Interviewer: The surface this binder covers combines a short stretch of helix, several strands and their neighbouring loops, with both hydrophobic and charged side chains. It belongs to a DUF6950 domain-containing protein from Rhizobiaceae.

The target sequence is: MELLEFLSLPHRFRWGGVGGDDCTTFCATWINRRWGFDPALNYRGSYTSKEGADAILAEAGGIVGFAEQILSPRKFLRTDAPHDGDVGVVLAPIGGEFAEVSAIRFGPLWAVLGPRGASAKALQHVAAWRYSP

The starting design, a helical minibinder of 82 residues, is: SVSEKEVKELVEEILEEYGKMNLDMDNQEDREIYELTKKLRRVYHELKHAKDGKEEKKEDIAELHFLVVYLRAKFKERKAAQ

Modelled complex:
């Protein structure tokens, strides 16, 4: 599945990524639709709240640590120059402060799924990974 | 990538379809369509005033393209639920 086709699907926000996606599983669903494997498979349905998601991320040392943990075994390599369809961690304004959020590169923007729906903005990336089989 | 002309045409199609809707503001999905369409209009206004060759213009084109794709999916889902 190509990126534009994926973005045209109905995306519903659900903590835990079952019957929908949260900000992290959104990227995993993209990977699964594009390349046929789900790096978040073992985590889907293991939590149902923001607090549950935060606990998993904290255990991994934050969202960048979690992304590295689930992506590096699957031949994802870090990149400093993200391209369409790469996944990453970006700084997004939340409640007057910047927070790290999972995102998909879309042109000059980053696509993010949040509780209020999907958005795409020019955001600073902290880390990015490219599938390199 | 989509051209400025192409994205403007897609935006106009979305706004025409939106204008035919009778949104129920007690419905969460309809509230989301309202808010996303309001954002679409704001970015479209920014595109019309953006200078050629500026990075802001490329960003506006990409954001509009994303919003059109997303809203089209929302409209299709809404129509199927009726």
């Amino acid at each position: 599945m190509e990126l534009l086709e994926f973005l045209s699907l109905p995306h519903r926000f659900r903590w835990g990524g079952v019957g929908g996606d949260d900000c992290t599983t959104f990227c995993a669903t993209w990977i699964n639709r594009r390349w046929g494997f789900d790096p978040a498979l073992n985590y889907r349905g293991s939590y149902t709240s923001k607090e549950g998601a935060d606990a998993i991320l904290a255990e991994a040392g934050g969202i960048v640590g979690f992304a590295e943990q689930i992506l590096s075994p699957r031949k994802f390599l870090r990149t400093d120059a993200p391209h369409d369809g790469d996944v990453g961690v970006v700084l997004a304004p939340i409640g007057g402060e910047f927070a790290e959020v999972s995102a998909i590169r879309f042109g000059p923007l980053w696509a993010v799924l949040g509780p209020r729906g999907a958005s795409a903005k020019a955001l600073q990336h902290v880390a990015a990974w490219r599938y390199s089989p | 990538s989509v051209s400025e002309k192409e994205v403007k045409e897609l935006v106009e199609e979305i706004l025409e379809e939106y204008g035919k809707m009778n949104l129920d503001m007690d419905n969460q999905e309809d509230r989301e369509i309202y808010e996303l369409t309001k954002k679409l209009r704001r970015v479209y206004h920014e595109l019309k005033h953006a200078k050629d060759g500026k990075e802001e213009k490329k960003e506006d084109i990409a954001e509009l393209h994303f919003l059109v794709v997303y809203l089209r999916a929302k409209f299709k889902e809404r129509k199927a639920a009726q």

How should we read the trials?

Designer: Structures and binding outcomes alike are predicted here, not measured. Each trial makes a substitution in the incumbent, the best binder so far, and is compared with it.

Interviewer: True or false: F66D would outperform the starting design.

Designer: False; it is predicted to do far worse. Phe66, on the binder's third helix, nestles among the target's Leu7, Phe106, Ala111, Ala118, Ser119 and Ala120. With aspartate, no reliable binding arrangement emerges, probably because a small charged group can neither fill this largely hydrophobic patch nor easily shed its water.

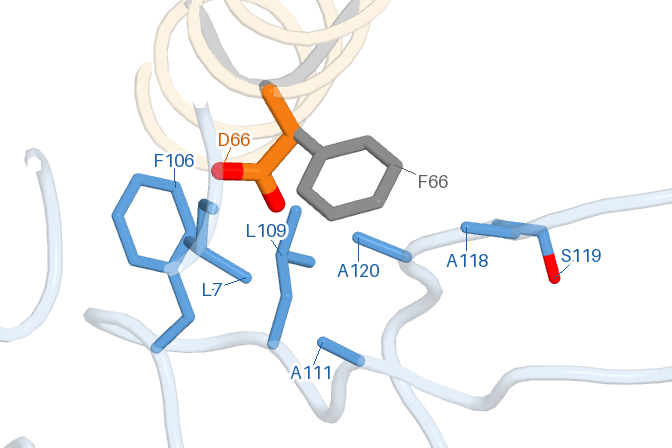
F66D is overlaid on the earlier pose, with the old side chain gray, the new one orange and target residues, including Leu7, Phe106 and Ala118, blue. These views use one predicted model apiece and draw its polar contacts as dashes; the text goes by what most predictions agree on, which may be fewer bonds.

Interviewer: Would you keep A62V or drop it?

Designer: Drop it; predicted binding suffers badly. Binder Ala62, a turn earlier on that helix, rests against the target's Pro108 and Leu109. The valine variant cannot be placed with confidence, which suggests there is too little room for a branched side chain, even a hydrophobic one.

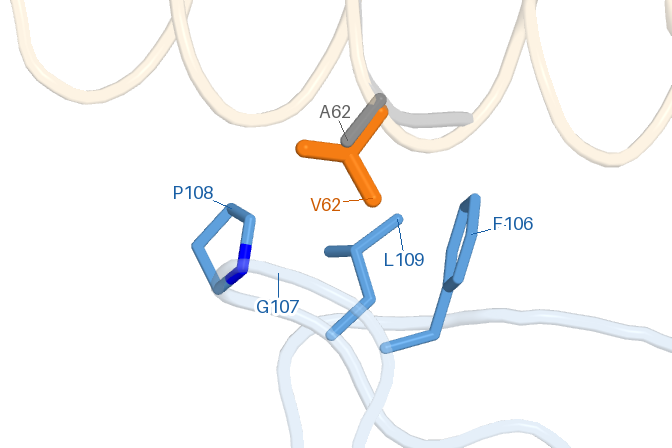
A62V is overlaid on the earlier pose beside target Phe106, Pro108 and Leu109.

Interviewer: Could A73Y cost the binder some of its grip?

Designer: Yes, the modelled grip loosens sharply. Ala73, farther along the binder's third helix, lies against target Ser8. Tyrosine leaves the docking uncertain, presumably because its ring cannot fit where the chains approach so closely.

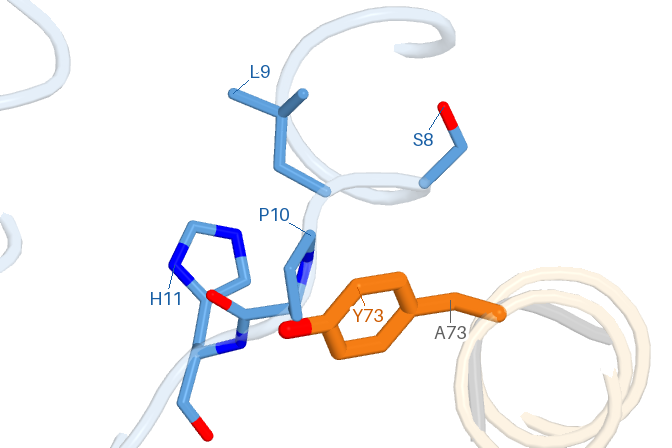
A73Y is overlaid on the earlier pose beside target Ser8, Leu9, Pro10 and His11.

Interviewer: True or false: E59I would bind better than the incumbent.

Designer: False; the two are predicted to roughly tie. Glu59, on the binder's third helix, contacts target Pro108, Leu109 and Ala122. Isoleucine retains Pro108 and Ala122, so neither the charge nor this contact with Leu109 seems essential.

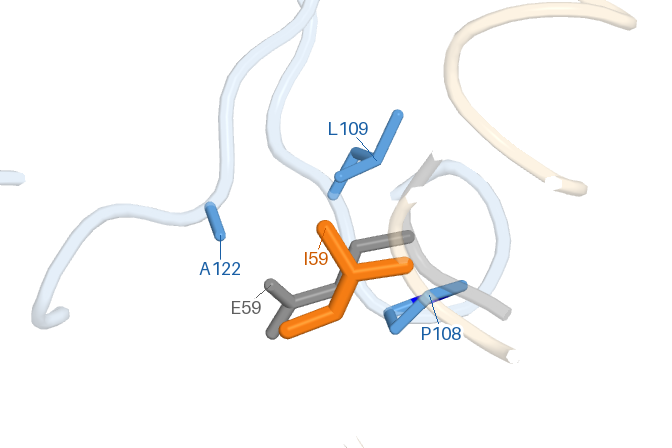
E59I is shown with target Pro108, Leu109 and Ala122.

Interviewer: Would you keep E32D or drop it?

Designer: Either way; computed binding hardly shifts, so the incumbent stays. Glu32, on the binder's second helix, only grazes target Arg116 and Gly117. The shorter aspartate makes no lasting contact, but there is apparently little to lose in this design.

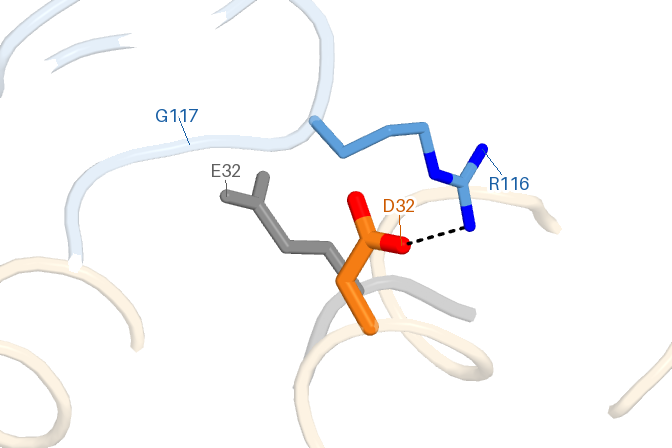
E32D is shown with target Arg116 and Gly117.

Interviewer: Could K39E loosen the binder's hold?

Designer: No, the predicted hold tightens greatly. Lys39, on the binder's second helix, puts a positive charge near the target's positive Lys121. Glutamate forms a salt bridge with that lysine, and turning repulsion into attraction likely explains the gain. K39E is carried forward.

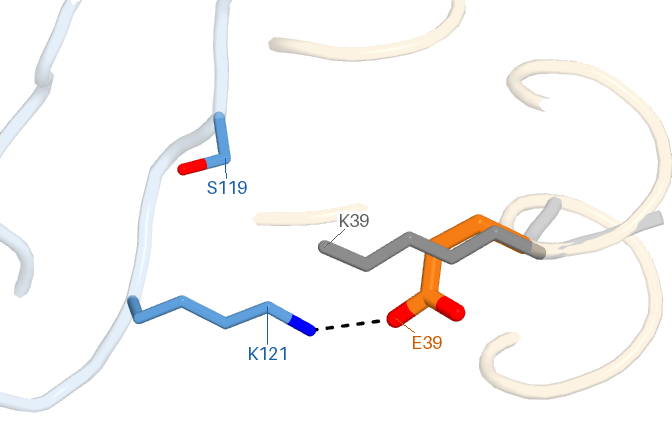
K39E is shown with target Ser119 and Lys121.

Interviewer: True or false: A62R would outperform this new incumbent.

Designer: False; it is expected to fall far short. Where binder Ala62 fits against target Pro108 and Leu109, arginine yields no dependable complex. Since both hydrophobic valine and charged arginine fare badly, size looks like the shared problem.

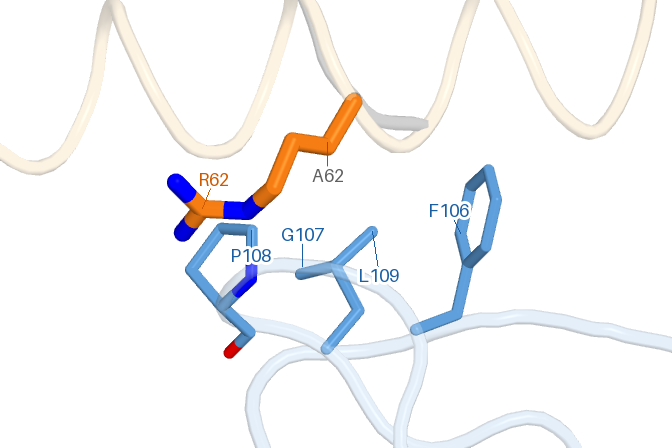
A62R is overlaid on the earlier pose beside target Phe106, Pro108 and Leu109.

Interviewer: Is R42I one to keep or drop?

Designer: Drop it; modelled binding is far weaker. Arg42, on the binder's second helix, also sits near target Lys121, so removing its charge might seem helpful. Isoleucine makes no stable contact with the target, and the contacts do not explain so large a loss.

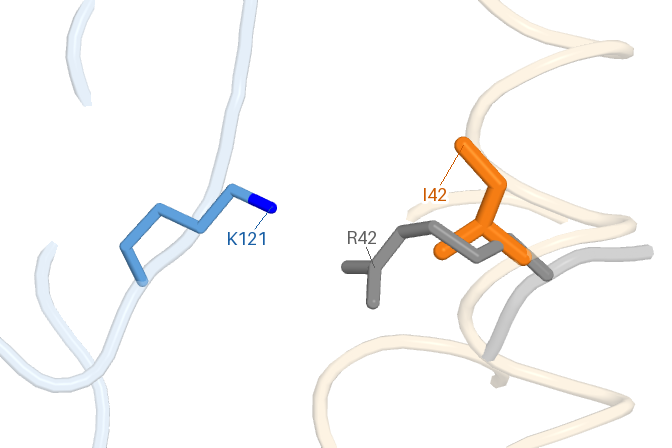
R42I is shown with target Lys121.

Interviewer: Could D52L cost the binder some grip?

Designer: No, the computed grip becomes much firmer, and D52L joins K39E in the incumbent. Position 52 lies in a binder loop, where neither aspartate nor leucine consistently touches the target. An effect on the binder's own shape is possible, but the contacts offer no explanation.

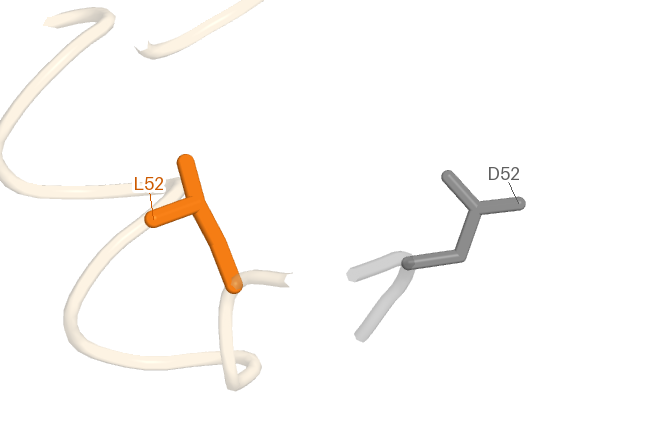
D52L is shown with the old binder overlaid on the new pose and no target residue close enough to draw.

Interviewer: True or false: Y70V would beat the incumbent.

Designer: False; they come out about level in the prediction. Tyr70, on the binder's third helix, leans on target His11 and Ala118, whereas valine just brushes target Leu7. The ring's contacts appear dispensable, although the incumbent keeps its tyrosine.

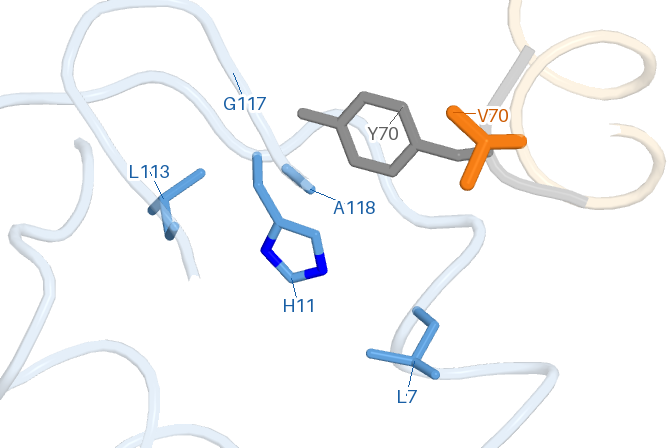
Y70V is shown with target residues including Leu7, His11 and Ala118.

Interviewer: Would you keep F66Q or drop it?

Designer: Drop it; predicted binding falls steeply. Binder Phe66 sits against target Leu7, Phe106 and the stretch from Ala118 to Ala120, while glutamine gives no convincing placement. Glutamine is uncharged, so the common cause with aspartate is probably the loss of a large hydrophobic ring.

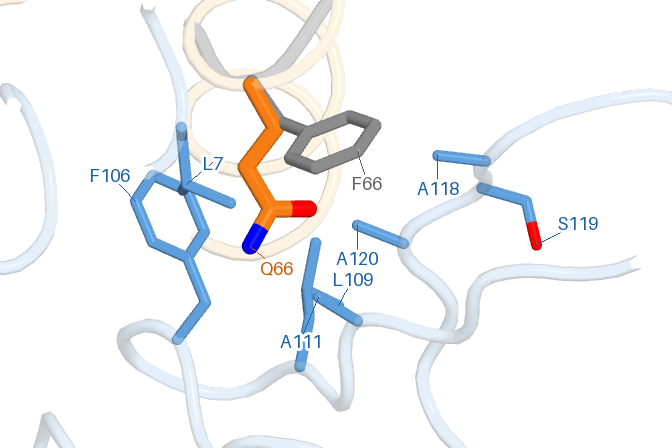
F66Q is overlaid on the earlier pose among target residues including Leu7, Phe106 and Ala120.

Interviewer: Could K58D weaken the grip?

Designer: No, the modelled grip stays much as before, and so the incumbent stands. At position 58 of the binder's third helix, lysine and aspartate both merely skim target Pro108. Charge seems to matter little at this edge.

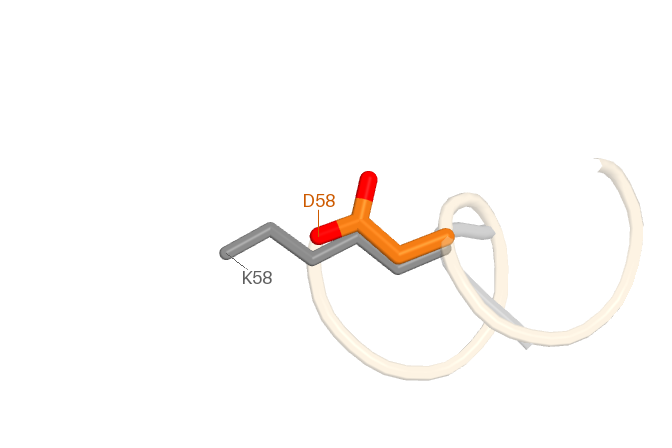
K58D is shown with no target residue close enough to draw.

Interviewer: True or false: E77D would outperform the incumbent.

Designer: False; a near tie is predicted, and glutamate stays. Glu77, late in the binder's third helix, lightly touches target Pro10 and Arg12 in this incumbent. Aspartate settles against Pro10 and forms a salt bridge with Arg12, but surrounding water may blunt the value of that pairing.

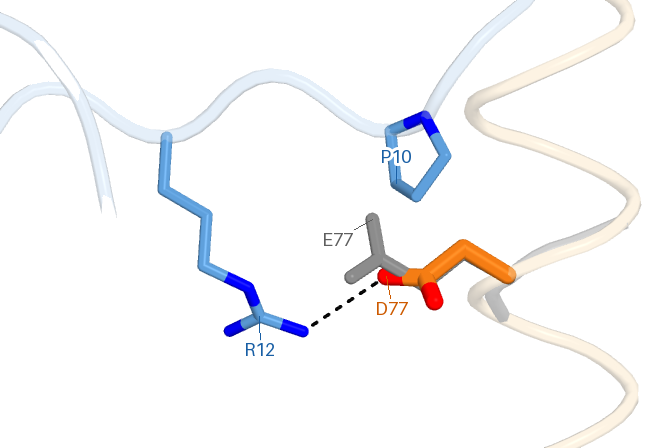
E77D is shown with target Pro10 and Arg12.

Interviewer: Would you keep or drop E63K?

Designer: Drop it; computed binding suffers. Glu63, on the binder's third helix, lies along target Lys121 and forms a salt bridge with it. The variant docks differently, its new lysine touching target Leu4 and pairing with target Glu5. Repulsion from Lys121 plausibly disfavors the original arrangement, and the new contacts apparently do not compensate.

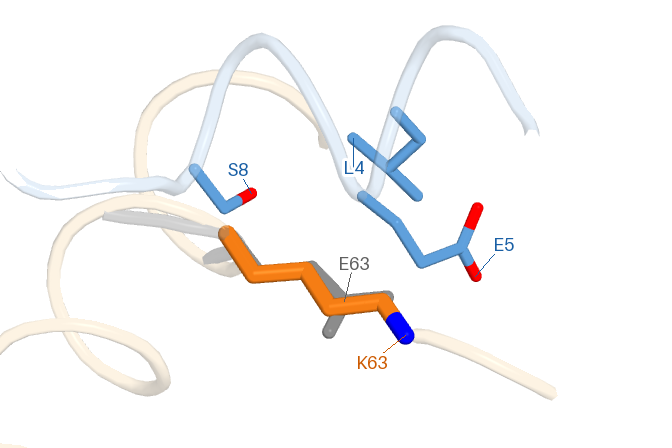
E63K is shown with the old binder overlaid on the new pose, beside target Leu4, Glu5 and Ser8.

Interviewer: Could A73G cost the binder some of its hold?

Designer: No, the predicted hold tightens, and A73G is carried forward. Binder Ala73 presses on target Ser8, while glycine only brushes Ser8, Leu9 and Pro10. Elsewhere, binder Glu29 and Val69 pick up contacts with target Arg12 and Leu4 respectively, and binder Glu32 gains a hydrogen bond to the backbone of target Ala118. Glycine usually destabilizes helices, but losing the methyl group may let this one seat better, which also fits the result with bulky tyrosine.

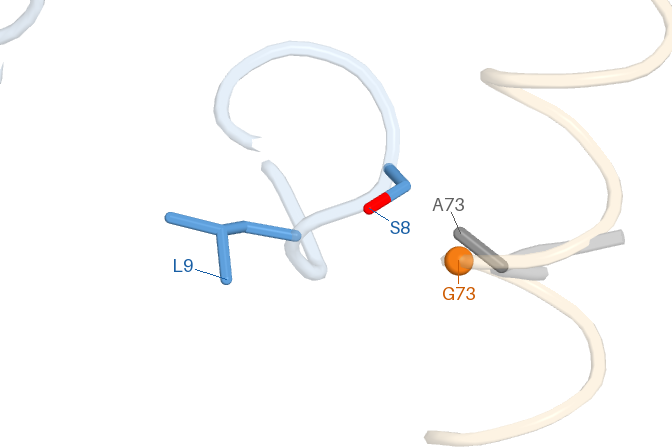
A73G is shown with target Ser8 and Leu9.

Interviewer: True or false: E32N would bind better than this incumbent.

Designer: False; it is predicted to underperform. Binder Glu32 now rests on target Gly117 as well as bonding to the Ala118 backbone. Asparagine contacts target Arg116 instead, and binder Tyr70 takes over both former contacts, seemingly without making up the loss. Glutamate's reach or charge may matter now that it is engaged; the tie with aspartate comes from a design where it hardly meets the target.

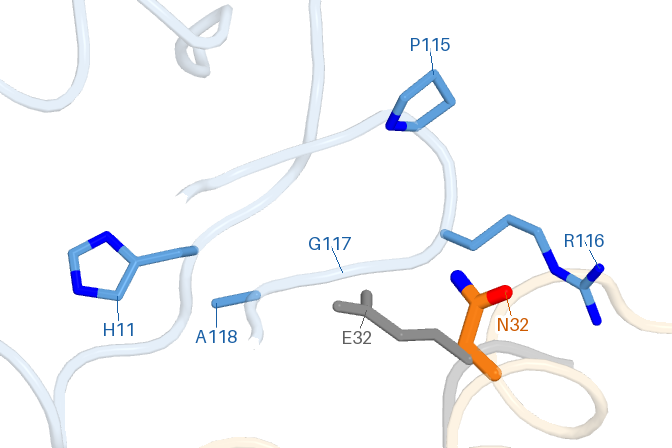
E32N is shown with target residues including Arg116, Gly117 and Ala118.

Interviewer: Would you keep Q28P or drop it?

Designer: Either way; expected binding is about the same, so the incumbent stays. Gln28, on the binder's second helix, makes glancing contact with target Phe13 and Pro115, and proline has no persistent contact. Proline often disrupts helices, yet this peripheral position appears to tolerate it.

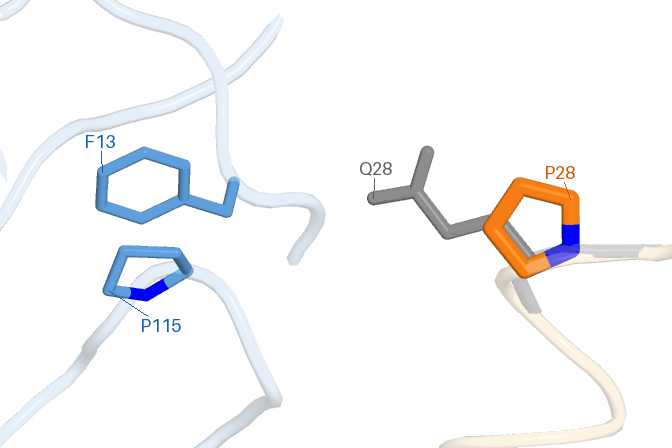
Q28P is shown with target Phe13 and Pro115.

Interviewer: Which design comes out best overall?

Designer: The one carrying K39E, D52L and A73G, which has a confidently modelled interface and is predicted to bind far better than the start.

Its sequence is: SVSEKEVKELVEEILEEYGKMNLDMDNQEDREIYELTKELRRVYHELKHAKLGKEEKKEDIAELHFLVVYLRGKFKERKAAQ

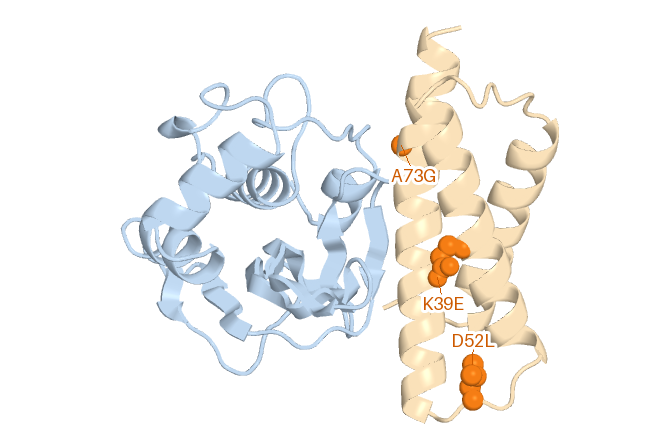
The whole final complex shows the target in pale blue and the binder in pale orange, with orange spheres marking K39E, D52L and A73G.

Interviewer: What does this target want from a binder?

Designer: The predictions favor a closely fitting third helix. Binder position 66 wants a large hydrophobic side chain, here phenylalanine, against target Leu7, Phe106 and the nearby alanines. Small residues flank it: alanine at 62, facing target Pro108 and Leu109, and glycine at 73, near target Ser8. Polar replacements at 66 and added bulk at 62 or 73 are strongly disfavored.

Around that core, they favor glutamates at binder positions 39 and 63 to pair with target Lys121, and disfavor lysine at either. With glycine at 73, they also prefer glutamate to asparagine at binder position 32, where it reaches the backbone of target Ala118. Binder positions 28, 58, 59, 70 and 77 tolerate the substitutions tried. Finally, the predictions strongly favor the binder's Arg42 over isoleucine and Leu52 over aspartate, for reasons the contacts do not reveal.